# Side-chain replacements in a minibinder against a Pseudonocardia sigma factor

The binder covered a mostly helical surface of a sigma factor from Pseudonocardia sp., where aromatic and small nonpolar residues lay among several arginines. All structures and binding effects described here were predicted by computation, and none was measured.

Target sequence: MTETRDEEFDAYLAAAIRGDRVAVDFILRTTGPLVVRYCRARLGRTERTFASADDVAQEVCMAVLTALSSYRDQGRGFLAFVYGIAAHKVIDAHRAAGRHRSEPVPAV

Starting binder, 74 residues: MTFEEVMEAMDMFAEFMRERTGEEVNFDDVDPVVIVAIQLVPQGIDEEELEEELEELDEEDKEILREFHRRVRA

Folding the sequences together gives this model.
């Protein structure tokens, strides 16, 4: 049944929170493709931001890694937490793309 | 949008689904494209913007998200 997958994921998550390097790698490999899909859906609507969506996804994965030790389940599941981080990083990337740094875009 | 605002949007959708179907939402099983739409609805996107987010989705998912959008904006 699918319950075995959930238990395995939870075990790896617990170990990753403790800093187990193999478990951290598993968590990142498991969540990475979902984060990429999220970022591309949110940012990839413009062709010039498609590559930067993947860069944002890398930033999300790094932020997830940093936040793992403070993660606690509030009833929504780990991926909901990951998607919250992703949304925040996407907003920052959108602001940078619309400003003046590397590729300024006119604002109204 | 803050992390807390994003998480509140997901809570709003979970409550909406409990009212609609009586079922608990498991976000681990939700397509990331649907997650994007859920998070944007409470931020005030209009119907045209919503339809662009929904384009890839099945008609059943589109109708659920359209209903959520109407509920939040009402």
């Amino acid at each position: 049944m699918t319950e075995t997958r959930d238990e395995e994921f939870d075990a790896y998550l617990a170990a990753a929170i403790r800093g187990d390097r193999v478990a951290v790698d598993f968590i990142l490999r498991t969540t990475g493709p979902l984060v990429v899909r999220y970022c591309r859906a949110r940012l990839g609507r413009t062709e010039r931001t498609f590559a930067s969506a993947d860069d944002v996804a890398q930033e999300v994965c790094m932020a997830v890694l940093t936040a793992l030790s403070s993660y606690r389940d509030q009833g929504r599941g780990f991926l909901a937490f990951v998607y919250g981080i992703a949304a925040h990083k996407v907003i920052d990337a959108h602001r940078a793309a619309g400003r003046h740094r590397s590729e300024p875009v006119p604002a109204v | 949008m803050t992390f807390e605002e994003v998480m509140e949007a997901m809570d709003m959708f979970a409550e909406f689904m409990r009212e609609r179907t009586g079922e608990e939402v498991n976000f681990d099983d939700v397509d990331p494209v649907v997650i994007v739409a859920i998070q944007l609805v409470p931020q005030g996107i209009d119907e045209e913007e919503l339809e662009e987010e929904l384009e890839e989705l099945d008609e059943e998912d589109k109708e659920i998200l359209r209903e959520f959008h109407r509920r939040v904006r009402a």

The binder's first helix lay along the target from R76 to A87, and its second sat against target L34, R37, Y38, A41, R42 and Y83. Every replacement was made in the current lead, initially the starting binder, and judged against it.

## Trial 1: V33L

V33, in the binder's second helix, rested against target R37 and A41. Leucine left predicted binding about the same and was not kept. It met the same residues, while binder M7 picked up target F81. The extra carbon apparently added little.

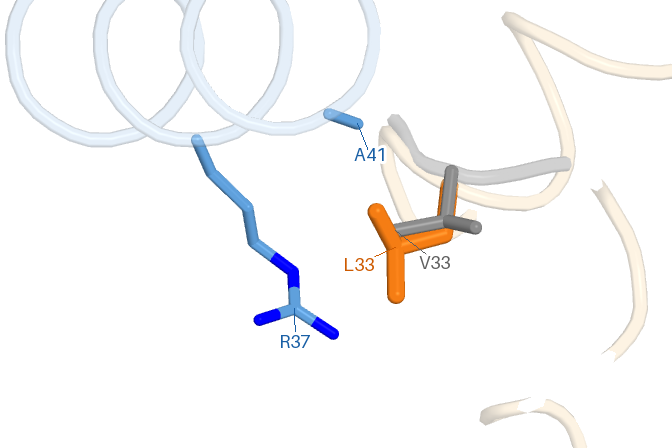
V33L beside target R37 and A41, with the old side chain gray, the new one orange and target residues blue. In every panel, a dashed line is a polar contact in that particular model; the text follows the consensus of the predictions, so the two can differ.

## Trial 2: P32Q

P32, at the start of the binder's second helix, nestled among target L34, R37, Y38 and Y83. Glutamine underperformed in silico and was set aside. The variant could not be placed reliably on the target. A flexible polar side chain probably substituted poorly for proline's compact nonpolar ring.

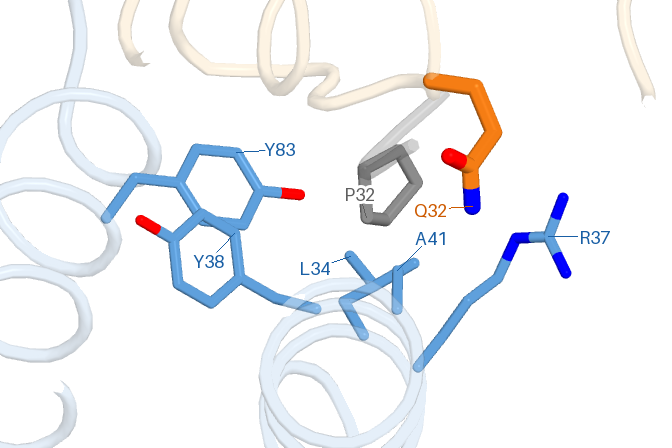
P32Q laid onto the earlier design's pose, with target L34, R37, Y38, A41 and Y83.

## Trial 3: V6S

In the binder's first helix, V6 lay against target G84 and A87. Serine was predicted to boost binding, and this variant became the current lead. S6 only grazed those residues, and binder M1 shifted from target I91 to A87. A smaller side chain may have eased the fit between the helices, though the contacts gave no clear explanation.

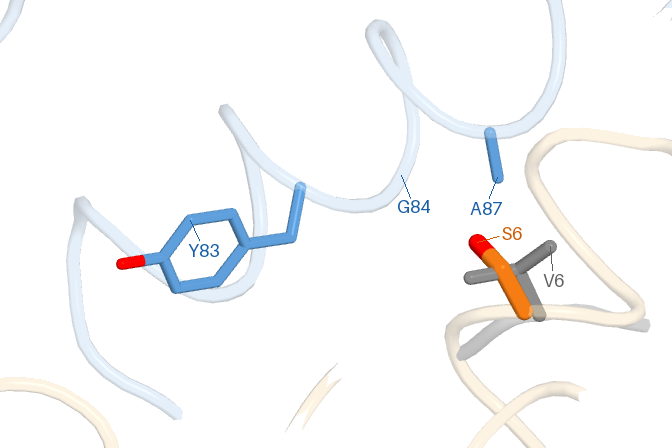
V6S with target Y83, G84 and A87.

## Trial 4: I35W

I35, in the binder's second helix, leaned on target Y38 and Y83. Tryptophan brought a large predicted loss and was dropped. No dependable bound arrangement emerged, but the likely difficulty was fitting its bulky double ring beside the tyrosines.

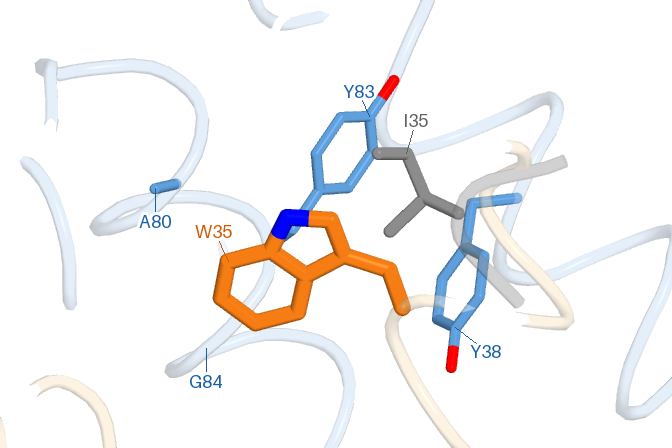
I35W among target Y38, A80, Y83 and G84.

## Trial 5: L40D

Farther along that helix, binder L40 touched target R42. The aspartate variant outperformed the current lead in silico and took its place. D40 formed a salt bridge with R42, and binder Q39 gained a hydrogen bond to the same arginine. Binder F27 also reached target A80, while binder M1 left target A87 and binder E53 lost its salt bridge to target R45. A carboxylate probably suited the positive charge of R42 better than a hydrocarbon did.

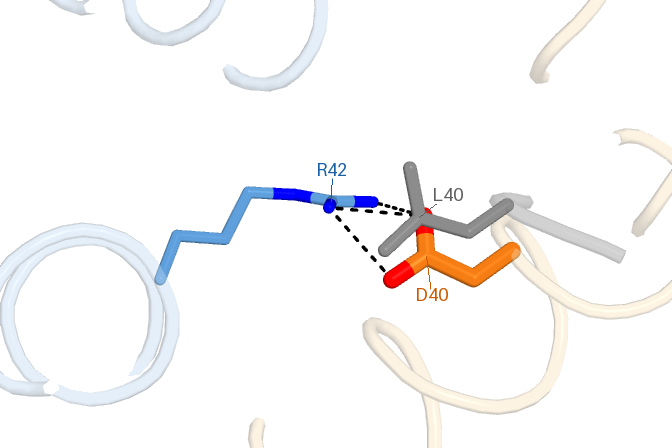
L40D next to target R42.

## Trial 6: F27Y

F27, in the loop after the binder's first helix, contacted target A80. Tyrosine made no appreciable difference to predicted binding, so phenylalanine stayed. The ring still met A80, suggesting that the added hydroxyl had little to do.

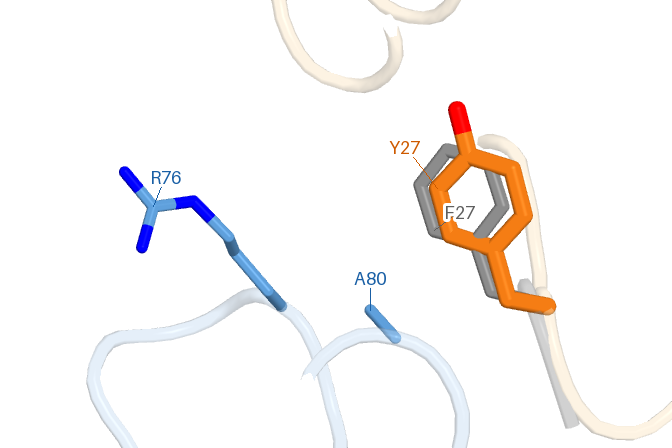
F27Y with target R76 and A80.

## Trial 7: E52D

E52, in the binder's third helix, only brushed target R45. Aspartate performed about equally in silico and was not adopted. Its contact was just as faint, as might be expected at the edge of an interface.

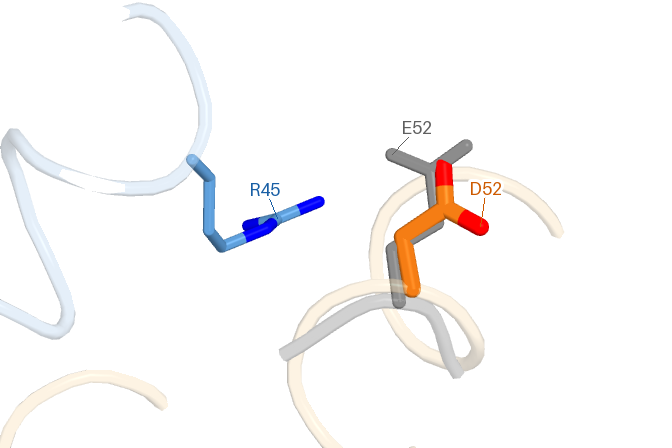
E52D near target R45.

## Trial 8: E53Q

Neighboring binder E53 lay against target R45 and hydrogen-bonded to it through the backbone. Predicted binding held level with glutamine, and the current lead stood. Q53 had no lasting contact with the target, which implied that the old interaction contributed little.

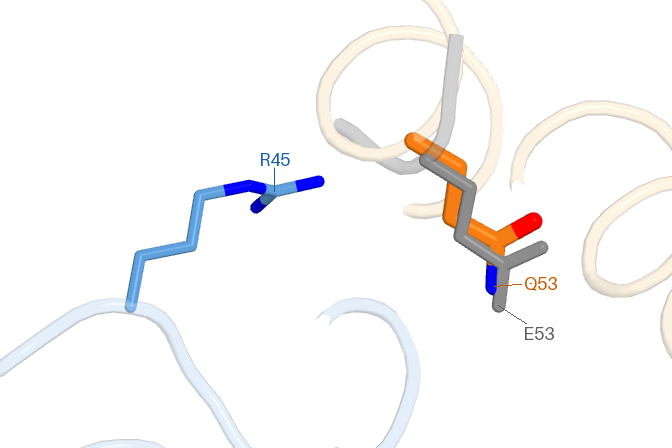
E53Q near target R45.

## Trial 9: P32L

Binder P32 still sat among target L34, R37, Y38 and Y83. Leucine was predicted to diminish binding and was discarded. It kept those contacts except for L34. Binder D31 lost its salt bridge to target R37, binder V33 also left R37, and binder M10 left target A80. Meanwhile binder M1 reached target A87, and binder F27 met target R76, with a hydrogen bond between their backbones. The larger side chain may have shifted how the whole binder sat.

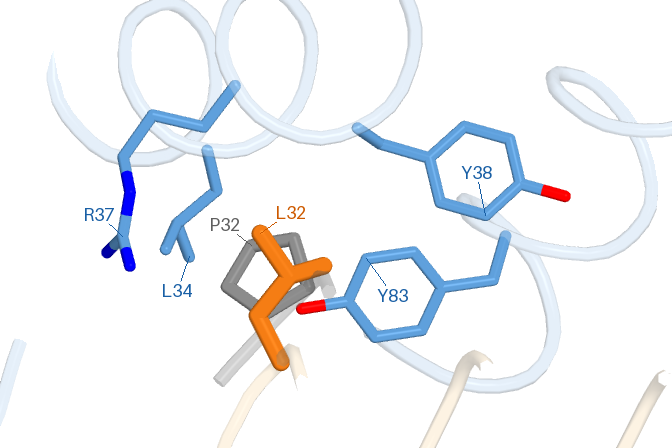
P32L among target L34, R37, Y38 and Y83.

## Trial 10: D40G

D40, in the binder's second helix, held the salt bridge to target R42. With glycine the design was predicted to bind worse, so aspartate remained. G40 made no persistent target contact, and binder Q39 lost its hydrogen bond to R42, although binder M1 regained target A87. Since aspartate had outperformed both leucine and glycine in silico, its advantage probably came from charge pairing and not simply from reduced bulk.

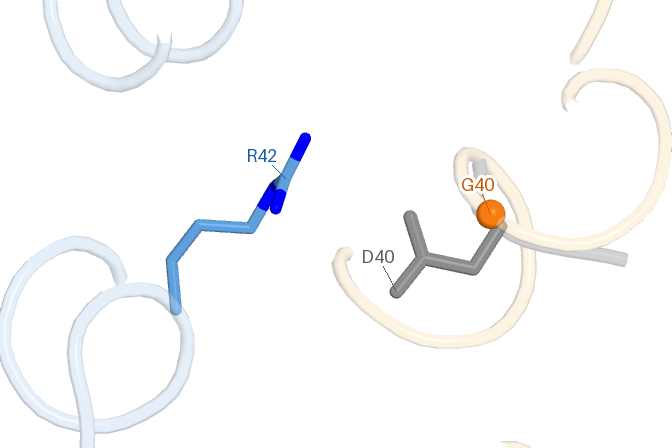
D40G next to target R42.

## Trial 11: D28L

Binder loop residue D28 touched target L79 and hydrogen-bonded to its backbone, but also sat near the negative charge of target D10. Leucine produced a predicted gain and was carried into the current lead. L28 settled against target R5, F9 and L79, and binder D29 formed a salt bridge with R5. Binder M1 reached target A87, while binder F27 and V33 left target A80 and R37, respectively. Relief of charge repulsion and added nonpolar contact likely outweighed the lost hydrogen bond.

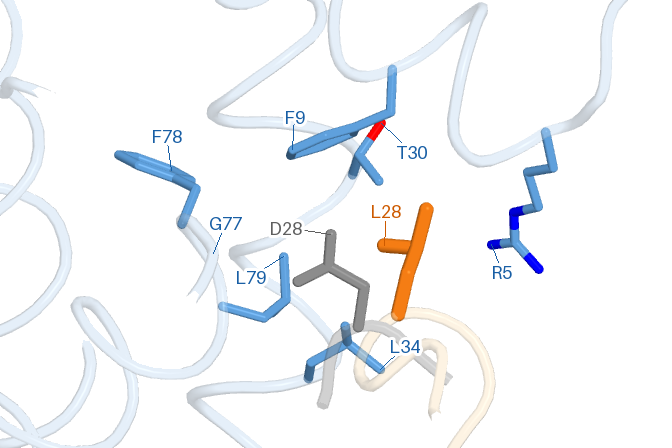
D28L with target residues including R5, F9 and L79.

## Trial 12: N26H

In the same loop, binder N26 rested on target D6. Histidine was predicted to bind far worse and was not retained. H26 kept the contact and even added a hydrogen bond to D6, so the contacts did not account for the loss.

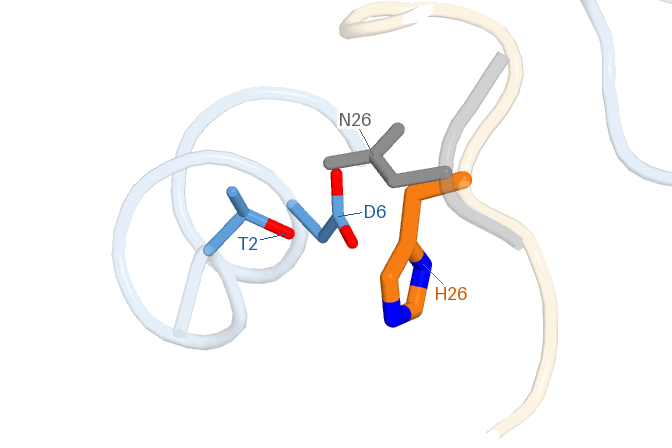
N26H beside target T2 and D6.

## Trial 13: D11A

D11, in the binder's first helix, lay against target R76 in a salt bridge. Alanine was roughly neutral in silico, leaving the current lead in place. A11 no longer engaged the target consistently. The salt bridge may have been worth little, as is common where water competes for the charges.

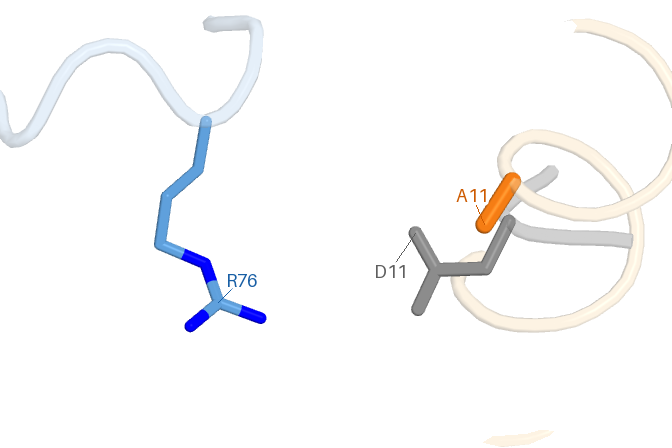
D11A near target R76.

## Trial 14: D29E

Binder loop residue D29 formed a salt bridge with target R5. Glutamate brought neither a clear predicted gain nor a loss and was passed over. E29 lacked the bridge and sat near the like charge of target D6. These contacts looked less favorable and left the level outcome unexplained.

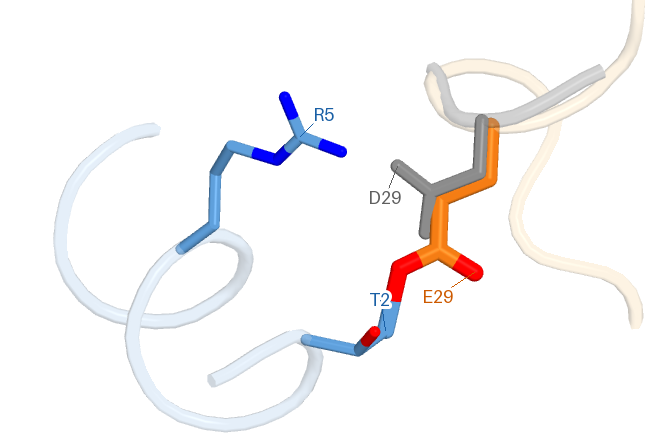
D29E with target T2 and R5.

## Trial 15: I35V

Binder I35 still lay against target Y38 and Y83. Valine was predicted to bind about as well, and isoleucine stayed. V35 reached both tyrosines. Taken with the tryptophan result, this suggested a site that tolerated slight trimming but had little spare room.

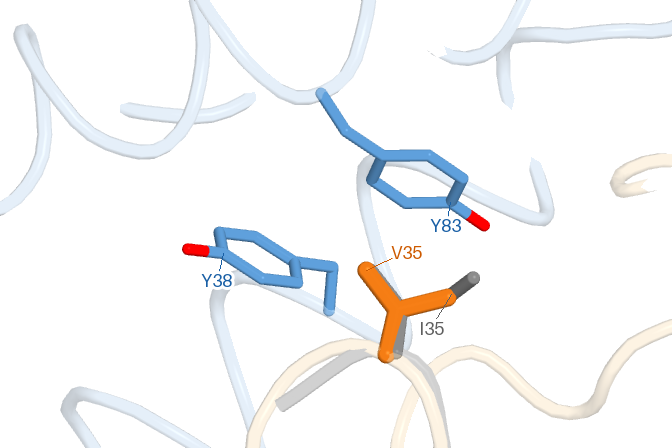
I35V beside target Y38 and Y83.

## Trial 16: D11E

Binder D11 remained paired with target R76. Lengthening it to glutamate left predicted binding essentially unchanged, and the current lead stood. E11 preserved both the contact and the salt bridge. With aspartate, glutamate and alanine faring alike, the position appeared permissive.

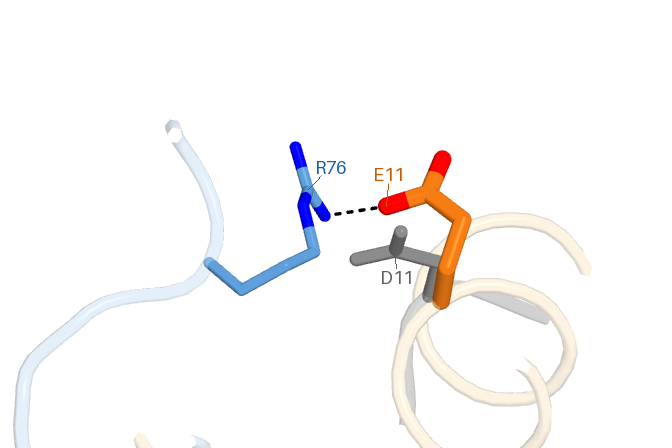
D11E near target R76.

## Trial 17: P32Y

In the current lead, binder P32 contacted target L34, R37 and Y38. Tyrosine underperformed by a wide margin in silico and was rejected. Y32 met target R37, Y38 and A41 but missed L34, and binder D31 lost its salt bridge to R37. Glutamine, leucine and tyrosine all lacked proline's compactness and its rigid start to the helix, and either property may have mattered.

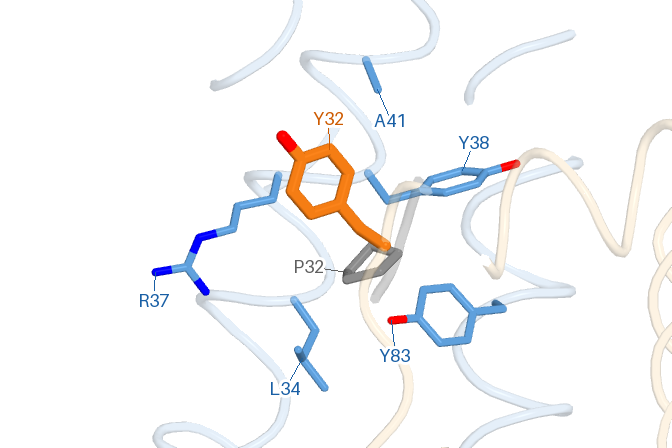
P32Y among target L34, R37, Y38, A41 and Y83.

## The resulting design

The best design overall was V6S+D28L+L40D, which was predicted to bind far better than the start and had a confidently modelled interface.

Final binder: MTFEESMEAMDMFAEFMRERTGEEVNFLDVDPVVIVAIQDVPQGIDEEELEEELEELDEEDKEILREFHRRVRA

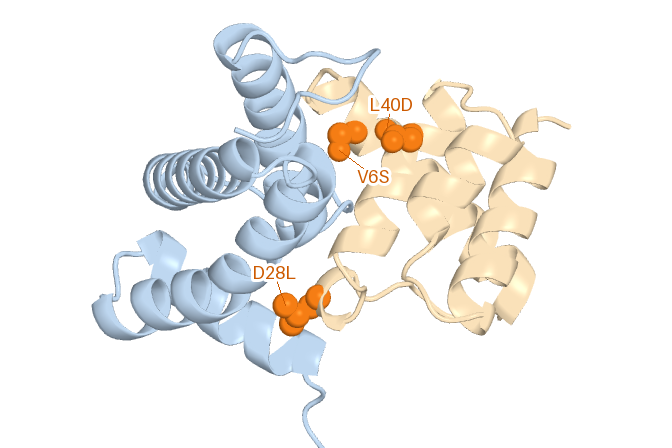
The whole final complex, with the target pale blue, the binder pale orange and side chains that differ from the start as orange spheres.

## What this target wanted from a binder

In the modelled interface, binder P32, I35, V36 and Q39 gathered around target Y38, flanked by salt bridges from binder D31 to target R37 and from binder D40 to target R42. Binder F3, M7 and M10 covered the target stretch from R76 to I85, though their importance went untested.

The predictions favored proline at binder position 32, a modest branched side chain at 35, aspartate at 40 facing target R42, and nonpolar leucine at 28 beside target F9 and L79. They also preferred serine to valine at binder position 6, and were indifferent to the replacements tried at 11, 27, 29, 33, 52 and 53. They argued against larger side chains at binder position 32, tryptophan at 35, histidine at 26, loss of the acid at 40, and an acid at 28 close to target D10.